Scientist: The target is an IRF tryptophan pentad repeat domain-containing protein from Annelida, possibly just one domain: MLLRPWLELHLETGDVPGLEWVDRSRSMFRILWKHRSKGNWTSLHGAVFVEWAKNTGRYSDNMDSRPNYAHLKTRLRCAINKAPDIEEVESLTNMRAYEPFKVYKFLPKPG

The starting nanobody, numbered sequentially, is: QVQLVESGGGLVQPGRSLRLSCAASGYDIEHFDMAWYRQAPGKQRELVASITRRGSTNYADSVKGRFTISRDNGKNTVYLQMNSLKPEDTAVYYCNVYGSLYWGQGTQVTVSS

Here is the predicted structure of the unmutated complex.
């Protein structure tokens, strides 16, 4: 599944921890972005990166009992950075929060 | 377009009260911890009060007991009730998402006899 449809599906269903809408018009969302080394880190903080990796065939539960979360996080970051219709909202992104997160918005589909 | 607009500042005498408002547009504040900051001339910006998504509050020692932060998620607005104002409270007041480095124009509060 391509990135934007995948994001929209999981934002709509609410089935991936750490991935949620932050506006009523459903154009902006946030992703938990906590470093694995933080003392209050749990596997829920890495859920979005693992689920994206599963969608792209880069990870499966039965082959790796210890996910490389930093690598999986980098893969999602790179995918978003390459997407022409997704933009970071830097004014709402907060990497200094107790639960660090990034905020993104969907741009109108290219015409 | 993501925007926070502060209002309610003014010139008041010591001992009086003001209520600042911070109206958000383009996103829903219910998903964020919010804060008020202030900056006096020649000084660094300082945290005045914060309020979490769940409503827990924290205050700078210099304003405890005099200022109250609150939020109305339905109106997408954060408030700062400022009582017993002192000349030392004179500053530009800024509303923001807690920890953000992006700032609006703020609202001027001047406490002078």
């Amino acid at each position: 599944m391509l990135l934007r449809p995948w994001l929209e599906l999981h934002l709509e269903t609410g089935d991936v921890p750490g991935l949620e809408w932050v506006d009523r018009s459903r154009s902006m969302f946030r992703i938990l972005w906590k470093h694995r080394s933080k003392g209050n880190w749990t596997s829920l903080h890495g859920a979005v990166f693992v689920e994206w990796a599963k969608n792209t065939g880069r990870y499966s539960d039965n082959m790796d009992s210890r996910p490389n979360y930093a690598h999986l996080k980098t893969r999602l970051r790179c995918a978003i950075n390459k997407a022409p219709d997704i933009e970071e909202v830097e004014s709402l992104t907060n990497m200094r929060a107790y639960e660090p997160f990034k905020v993104y918005k969907f741009l109108p589909k290219p015409g | 377009q993501v925007q926070l607009v502060e209002s309610g500042g003014g010139l008041v005498q010591p001992g009086r009260s003001l209520r600042l408002s911070c109206a958000a547009s383009g996103y829903d504040i219910e998903h964020f911890d919010m804060a008020w900051y202030r900056q006096a001339p020649g000084k660094q910006r300082e945290l005045v009060a914060s309020i979490t998504r769940r409503g827990s509050t924290n205050y700078a020692d210099s304003v405890k007991g005099r200022f109250t932060i609150s939020r109305d998620n339905g109106k997408n607005t954060v408030y700062l009730q400022m009582n017993s104002l002192k000349p030392e409270d004179t500053a530009v007041y800024y509303c923001n998402v807690y920890g953000s480095l992006y700032w609006g124009q703020g609202t001027q509060v001047t406490v002078s006899s």

Colleague: Every structure and outcome here is a model's prediction, not a measurement.

Scientist: What happens in the first trial, with Tyr27Arg, Tyr98Leu, Ser100Asn and Tyr102Thr?

Colleague: The nanobody is less likely to bind, by the model, and has no reliable placement. Its Tyr27 in CDR1 and Tyr102 in CDR3 originally rest against the target's Leu92 and Ser91, respectively. Losing those rings may matter, but no substitution is isolated.

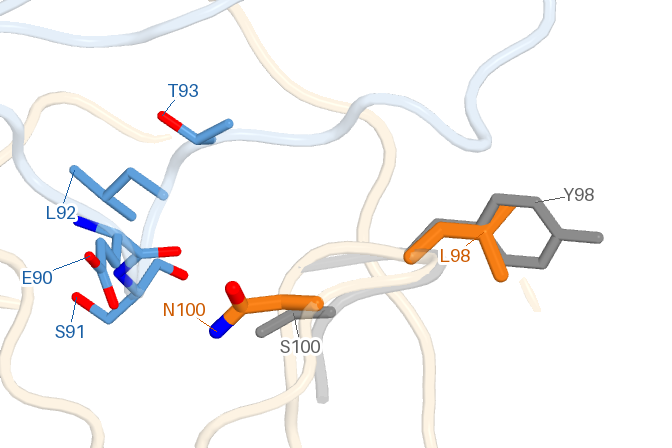
Tyr98Leu and Ser100Asn overlaid on the earlier pose near Glu90 to Thr93, with old side chains gray, new ones orange and target residues blue. In every panel, a dashed line is a polar contact in that particular model; the description keeps to bonds found in a majority of the models.

Scientist: And Ser100Tyr alone?

Colleague: Binding is again less likely by the model, with the pose uncertain. The binder's Ser100 hydrogen-bonds to the target's Ser91 backbone, where a bulky ring may not fit. The starting sequence remains the working design.

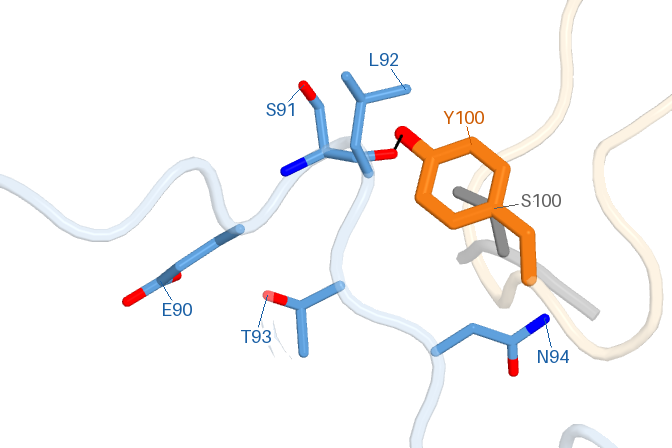
Ser100Tyr beside target residues Glu90 to Asn94.

Scientist: What about Asp28Glu, His31Tyr and Tyr98Met?

Colleague: The model makes this far more likely to bind, and it becomes the working design. In CDR1, Tyr31 keeps histidine's contacts with the target's Val22 and Arg30 and also reaches Asp23. Glu28 retains the salt bridge to the target's Arg24 but loses a backbone hydrogen bond to Val22, while the binder's Glu30 gains a bridge to Arg24. Met98 preserves a backbone hydrogen bond to the target's Asn94. Broader coverage of the Val22 loop may help, though this trial cannot apportion credit.

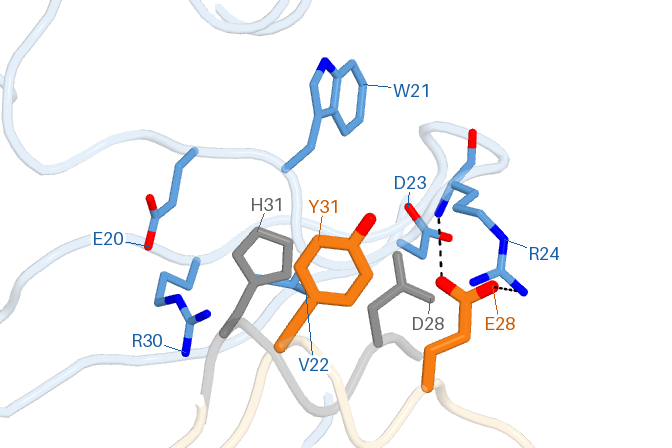
Asp28Glu and His31Tyr with the target's Glu20 to Arg24 and Arg30.

Scientist: How do Tyr27Phe, Tyr31Gln, Leu101Pro and Tyr102Phe fare?

Colleague: They leave it far less likely to bind, by the model, which cannot settle on a pose. Gln31 gives up the ring against the target's Val22 and Asp23, and proline may distort CDR3. Either could contribute.

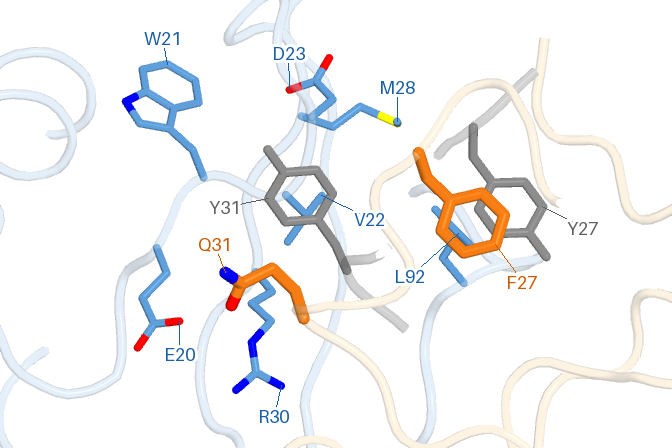
Tyr31Gln and Tyr27Phe near the target's Val22, Asp23, Arg30 and Leu92.

Scientist: What comes of Arg53Lys, Gly99Asp, Ser100Ala and Leu101Lys?

Colleague: This version is more likely to bind, by the model, and is the new working design. Gly99 only grazed the target, whereas Asp99 hydrogen-bonds to its Asn94 and lies against Arg96, a suitable neighbour for an acid. That plausibly outweighs two losses: Ala100 drops the hydrogen bond to the target's Ser91, and Lys53 in CDR2 drops a salt bridge to Glu20. Lys101 makes only glancing contact.

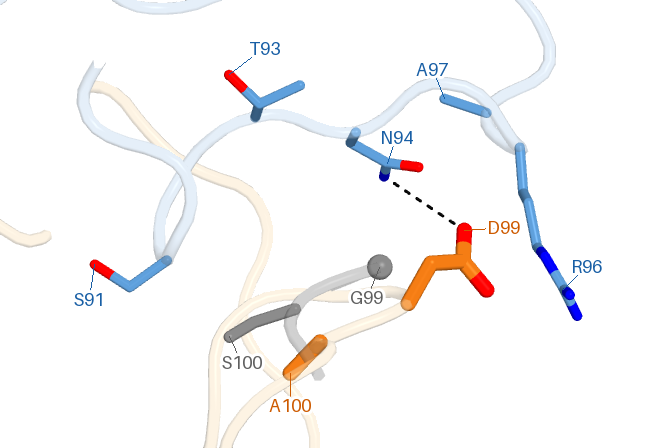
Gly99Asp and Ser100Ala beside the target's Ser91, Asn94 and Arg96.

Scientist: And Tyr27Lys, Glu30Tyr and Lys53Tyr?

Colleague: By the model, binding becomes far less likely, with no dependable pose. Removing the binder's positive charge near the target's Arg30 might relieve repulsion, but the ring against Leu92 and the acid paired with Arg24 disappear too.

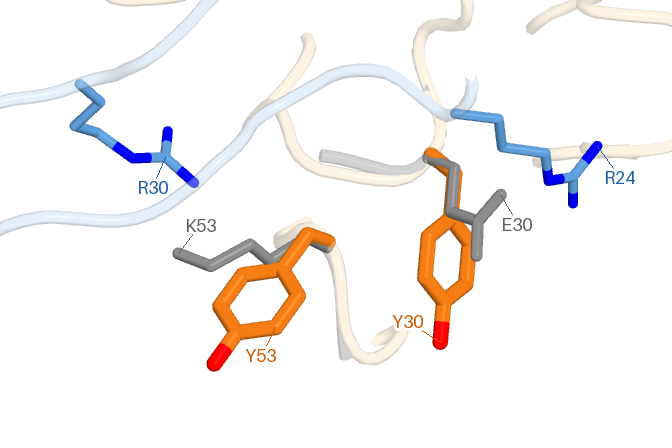
Lys53Tyr and Glu30Tyr overlaid on the earlier pose near the target's Arg24 and Arg30.

Scientist: What does Tyr27Asp do by itself?

Colleague: That alone makes the design far less likely to bind, and the model cannot place it convincingly. Tyr27 lies against the target's hydrophobic Leu92, which a short, charged side chain probably covers poorly.

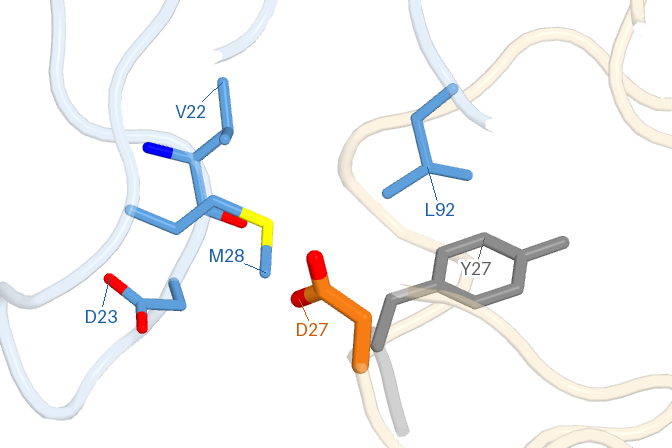
Tyr27Asp overlaid on the earlier pose near the target's Met28 and Leu92.

Scientist: How about Tyr31His, Met98Pro, Asp99Gly and Lys101Pro?

Colleague: The model rates it far less likely to bind and leaves the pose unresolved. Tyr31's ring and Asp99's side chain both go, and prolines may reshape the CDR3 backbone that meets the target's Asn94.

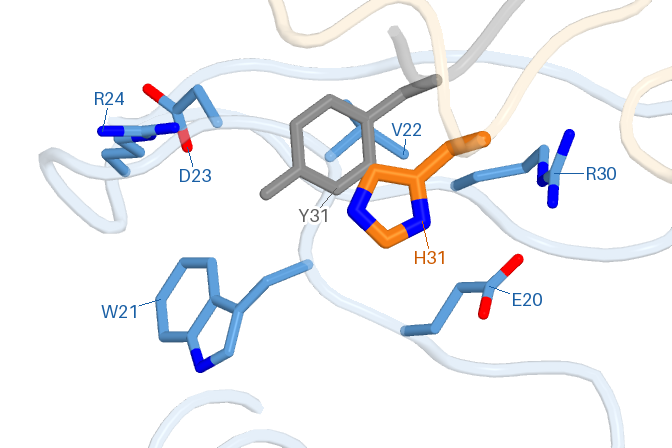
Tyr31His near the target's Val22, Asp23 and Arg30.

Scientist: And Tyr31Ala alone?

Colleague: It is far less likely to bind, by the model. Ala31 still touches the target's Val22 and keeps the backbone hydrogen bond to Arg30, but misses Asp23. Elsewhere, the binder's Glu30 loses the target's Arg24 and Asp99 loses Arg96, although Glu28 gains contact with Val22. The tyrosine side chain itself matters, perhaps by seating the surrounding interface.

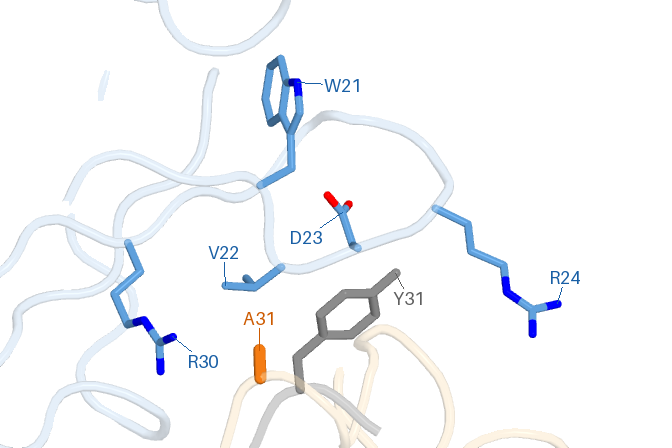
Tyr31Ala with the target's Trp21 to Arg24 and Arg30.

Scientist: What if Glu28Asp, Tyr31His and Asp99Gly restore those starting residues?

Colleague: Far less likely to bind is the model's verdict. Asp28 recovers a backbone hydrogen bond to the target's Val22 and a salt bridge to Arg24 that Glu28 by now lacks. However, His31 misses the target's Asp23, and Gly99 only brushes Asn94. The recovered bonds apparently cannot compensate.

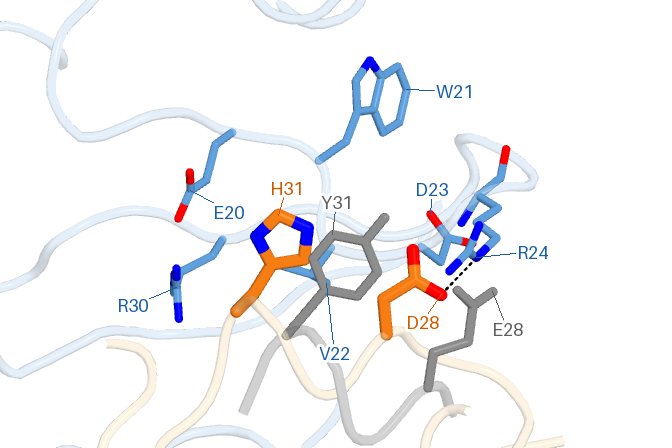
Glu28Asp and Tyr31His with the target's Glu20 to Arg24 and Arg30.

Scientist: What about Tyr27Phe, Glu28Gln, Tyr31Leu and Phe32Tyr?

Colleague: Together they make binding far less likely in the model, and no trustworthy pose emerges. The binder's Phe32 nestles among the target's Val22, Leu92, Phe101 and Val103, a hydrophobic patch that may resist an added hydroxyl. Losing Tyr31 could also explain it.

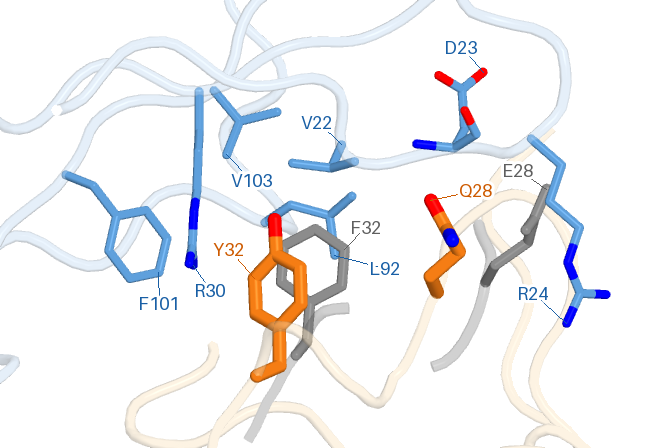
Phe32Tyr and Glu28Gln near the target's Val22, Arg24, Leu92, Phe101 and Val103.

Scientist: And Glu28Asp, Tyr31Phe, Asp99Gly and Lys101Asp?

Colleague: This too is far less likely to bind, by the model, with its placement unclear. Phe31 keeps a ring, but the side chain bonding to the target's Asn94 also goes, so we cannot conclude that Tyr31's hydroxyl is essential.

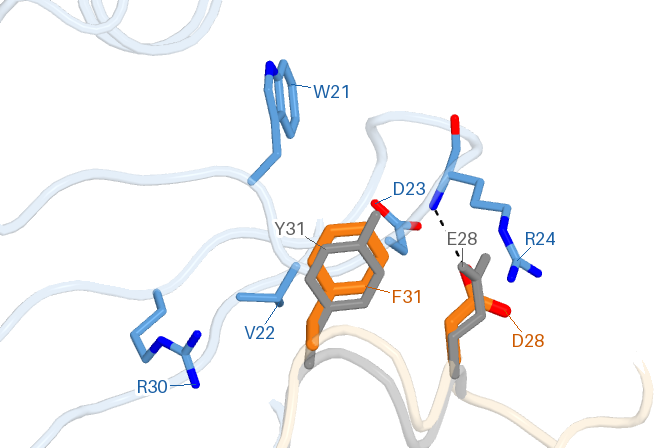
Tyr31Phe and Glu28Asp near the target's Val22 to Arg24 and Arg30.

Scientist: What follows from Tyr27Gln, Glu30His, Phe32Tyr and Val97Glu?

Colleague: The model finds it far less likely to bind and offers no firm pose. The binder's Tyr27, Phe32 and Val97 all touch the target's Leu92, and each becomes more polar, plausibly a poor match. The acid facing the target's Arg24 is also removed.

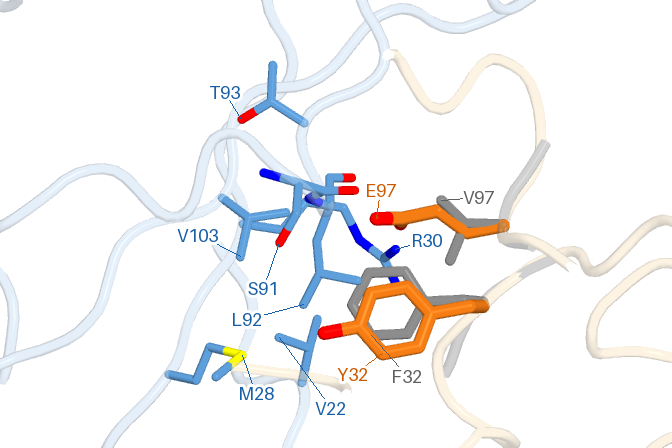
Phe32Tyr and Val97Glu overlaid on the earlier pose near the target's Val22, Leu92 and Val103.

Scientist: How about Glu30Arg, Tyr31His, Lys53Arg and Asp99Gly?

Colleague: Binding is far less likely, by the model. Arg53 regains the salt bridge to the target's Glu20, and His31 hydrogen-bonds to the Trp21 backbone. But the charge reversal at binder position 30 ends its bridge to the target's Arg24, and the hold on Asp23 by position 31 and on Asn94 by position 99 largely vanishes. Those losses seem to dominate.

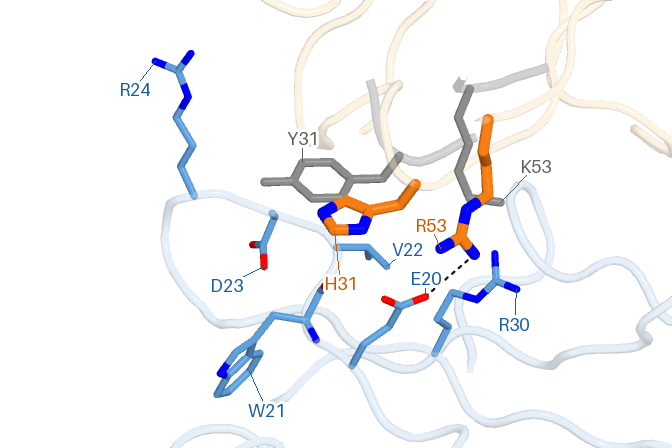
Tyr31His and Lys53Arg with the target's Glu20 to Arg24 and Arg30.

Scientist: What does Tyr102Phe do alone?

Colleague: It makes the nanobody more likely to bind, by the model, and joins the working design. Phe102 still rests against the target's Glu90 and Ser91 but lacks tyrosine's hydrogen bond to Glu90. That bond appears dispensable, though the contacts don't explain the gain.

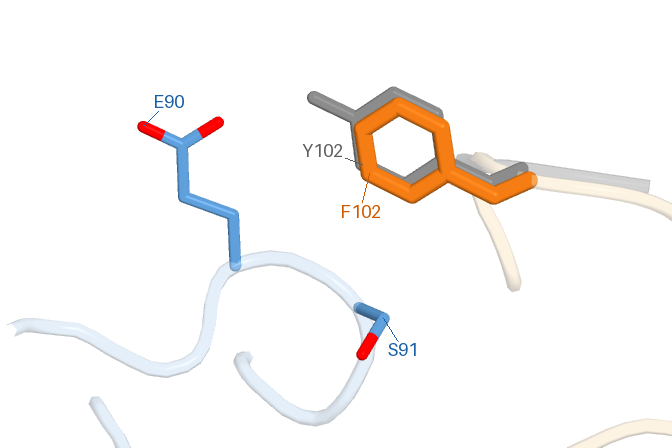
Tyr102Phe beside the target's Glu90 and Ser91.

Scientist: And Gly26Phe, Tyr31Gly, Val97Ile and Phe102Leu?

Colleague: The result is far less likely to bind, by the model, which cannot position it reliably. The rings at binder positions 31 and 102 go, while Phe26 may crowd the target's Met28, which glycine only skimmed.

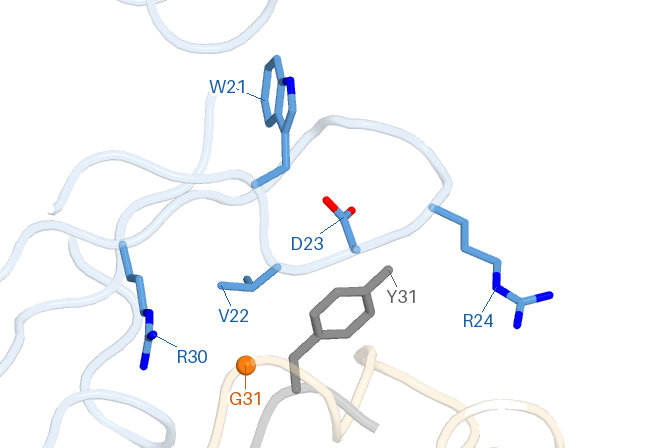
Tyr31Gly near the target's Val22, Asp23 and Arg30.

Scientist: What about Glu28Gly, Tyr31Arg and Lys101Leu?

Colleague: The model judges binding far less likely, with no clear pose. Gly28 has no side chain to lay against the target's Asp23 and Arg24, and Arg31 would put positive charge near its Arg30, possibly causing repulsion.

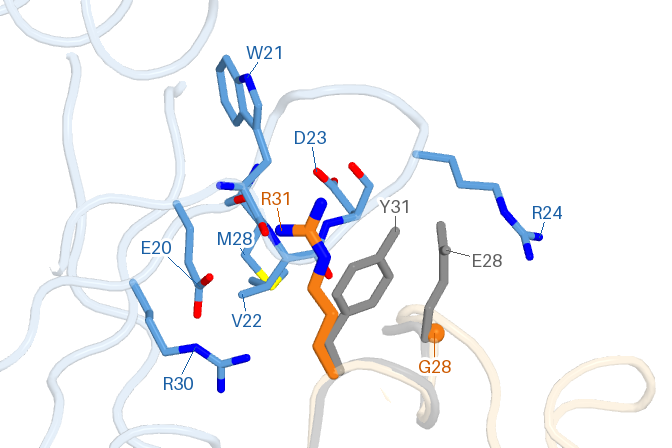
Tyr31Arg and Glu28Gly overlaid on the earlier pose near the target's Asp23, Arg24 and Arg30.

Scientist: Which design is best overall?

Colleague: The one carrying Asp28Glu, His31Tyr, Arg53Lys, Tyr98Met, Gly99Asp, Ser100Ala, Leu101Lys and Tyr102Phe. By the model, it is far more likely to bind than the start, with a confidently predicted interface: QVQLVESGGGLVQPGRSLRLSCAASGYEIEYFDMAWYRQAPGKQRELVASITKRGSTNYADSVKGRFTISRDNGKNTVYLQMNSLKPEDTAVYYCNVMDAKFWGQGTQVTVSS

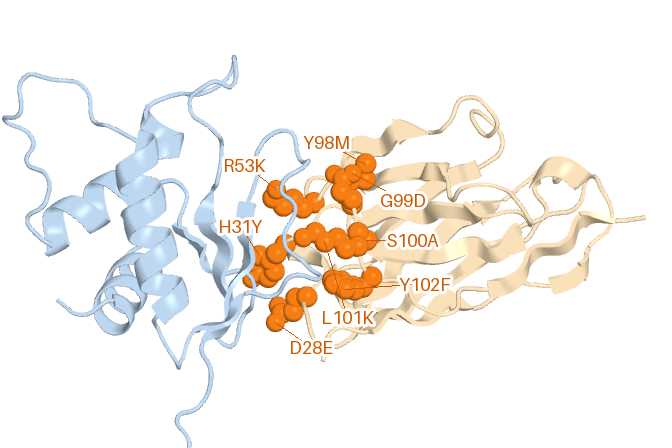
The whole final complex, target pale blue and binder pale orange, with side chains differing from the start as orange spheres.

Scientist: So what does this target want from a binder?

Colleague: The predictions favor aromatic rings in CDR1: Tyr31 over the target's Val22 and Asp23, Tyr27 against Leu92, and Phe32 in the hydrophobic patch. They favor acids at binder positions 28 and 30 beside the target's Arg24, and at 99 beside Asn94 and Arg96. Position 102 does better with phenylalanine than tyrosine against the target's Glu90 and Ser91. Single substitutions test only positions 27, 31, 100 and 102, so the rest is more tentative. The predictions argue against shrinking Tyr31, putting an acid at 27 or tyrosine at 100, and, less certainly, adding prolines to CDR3 or polar groups around the target's Leu92.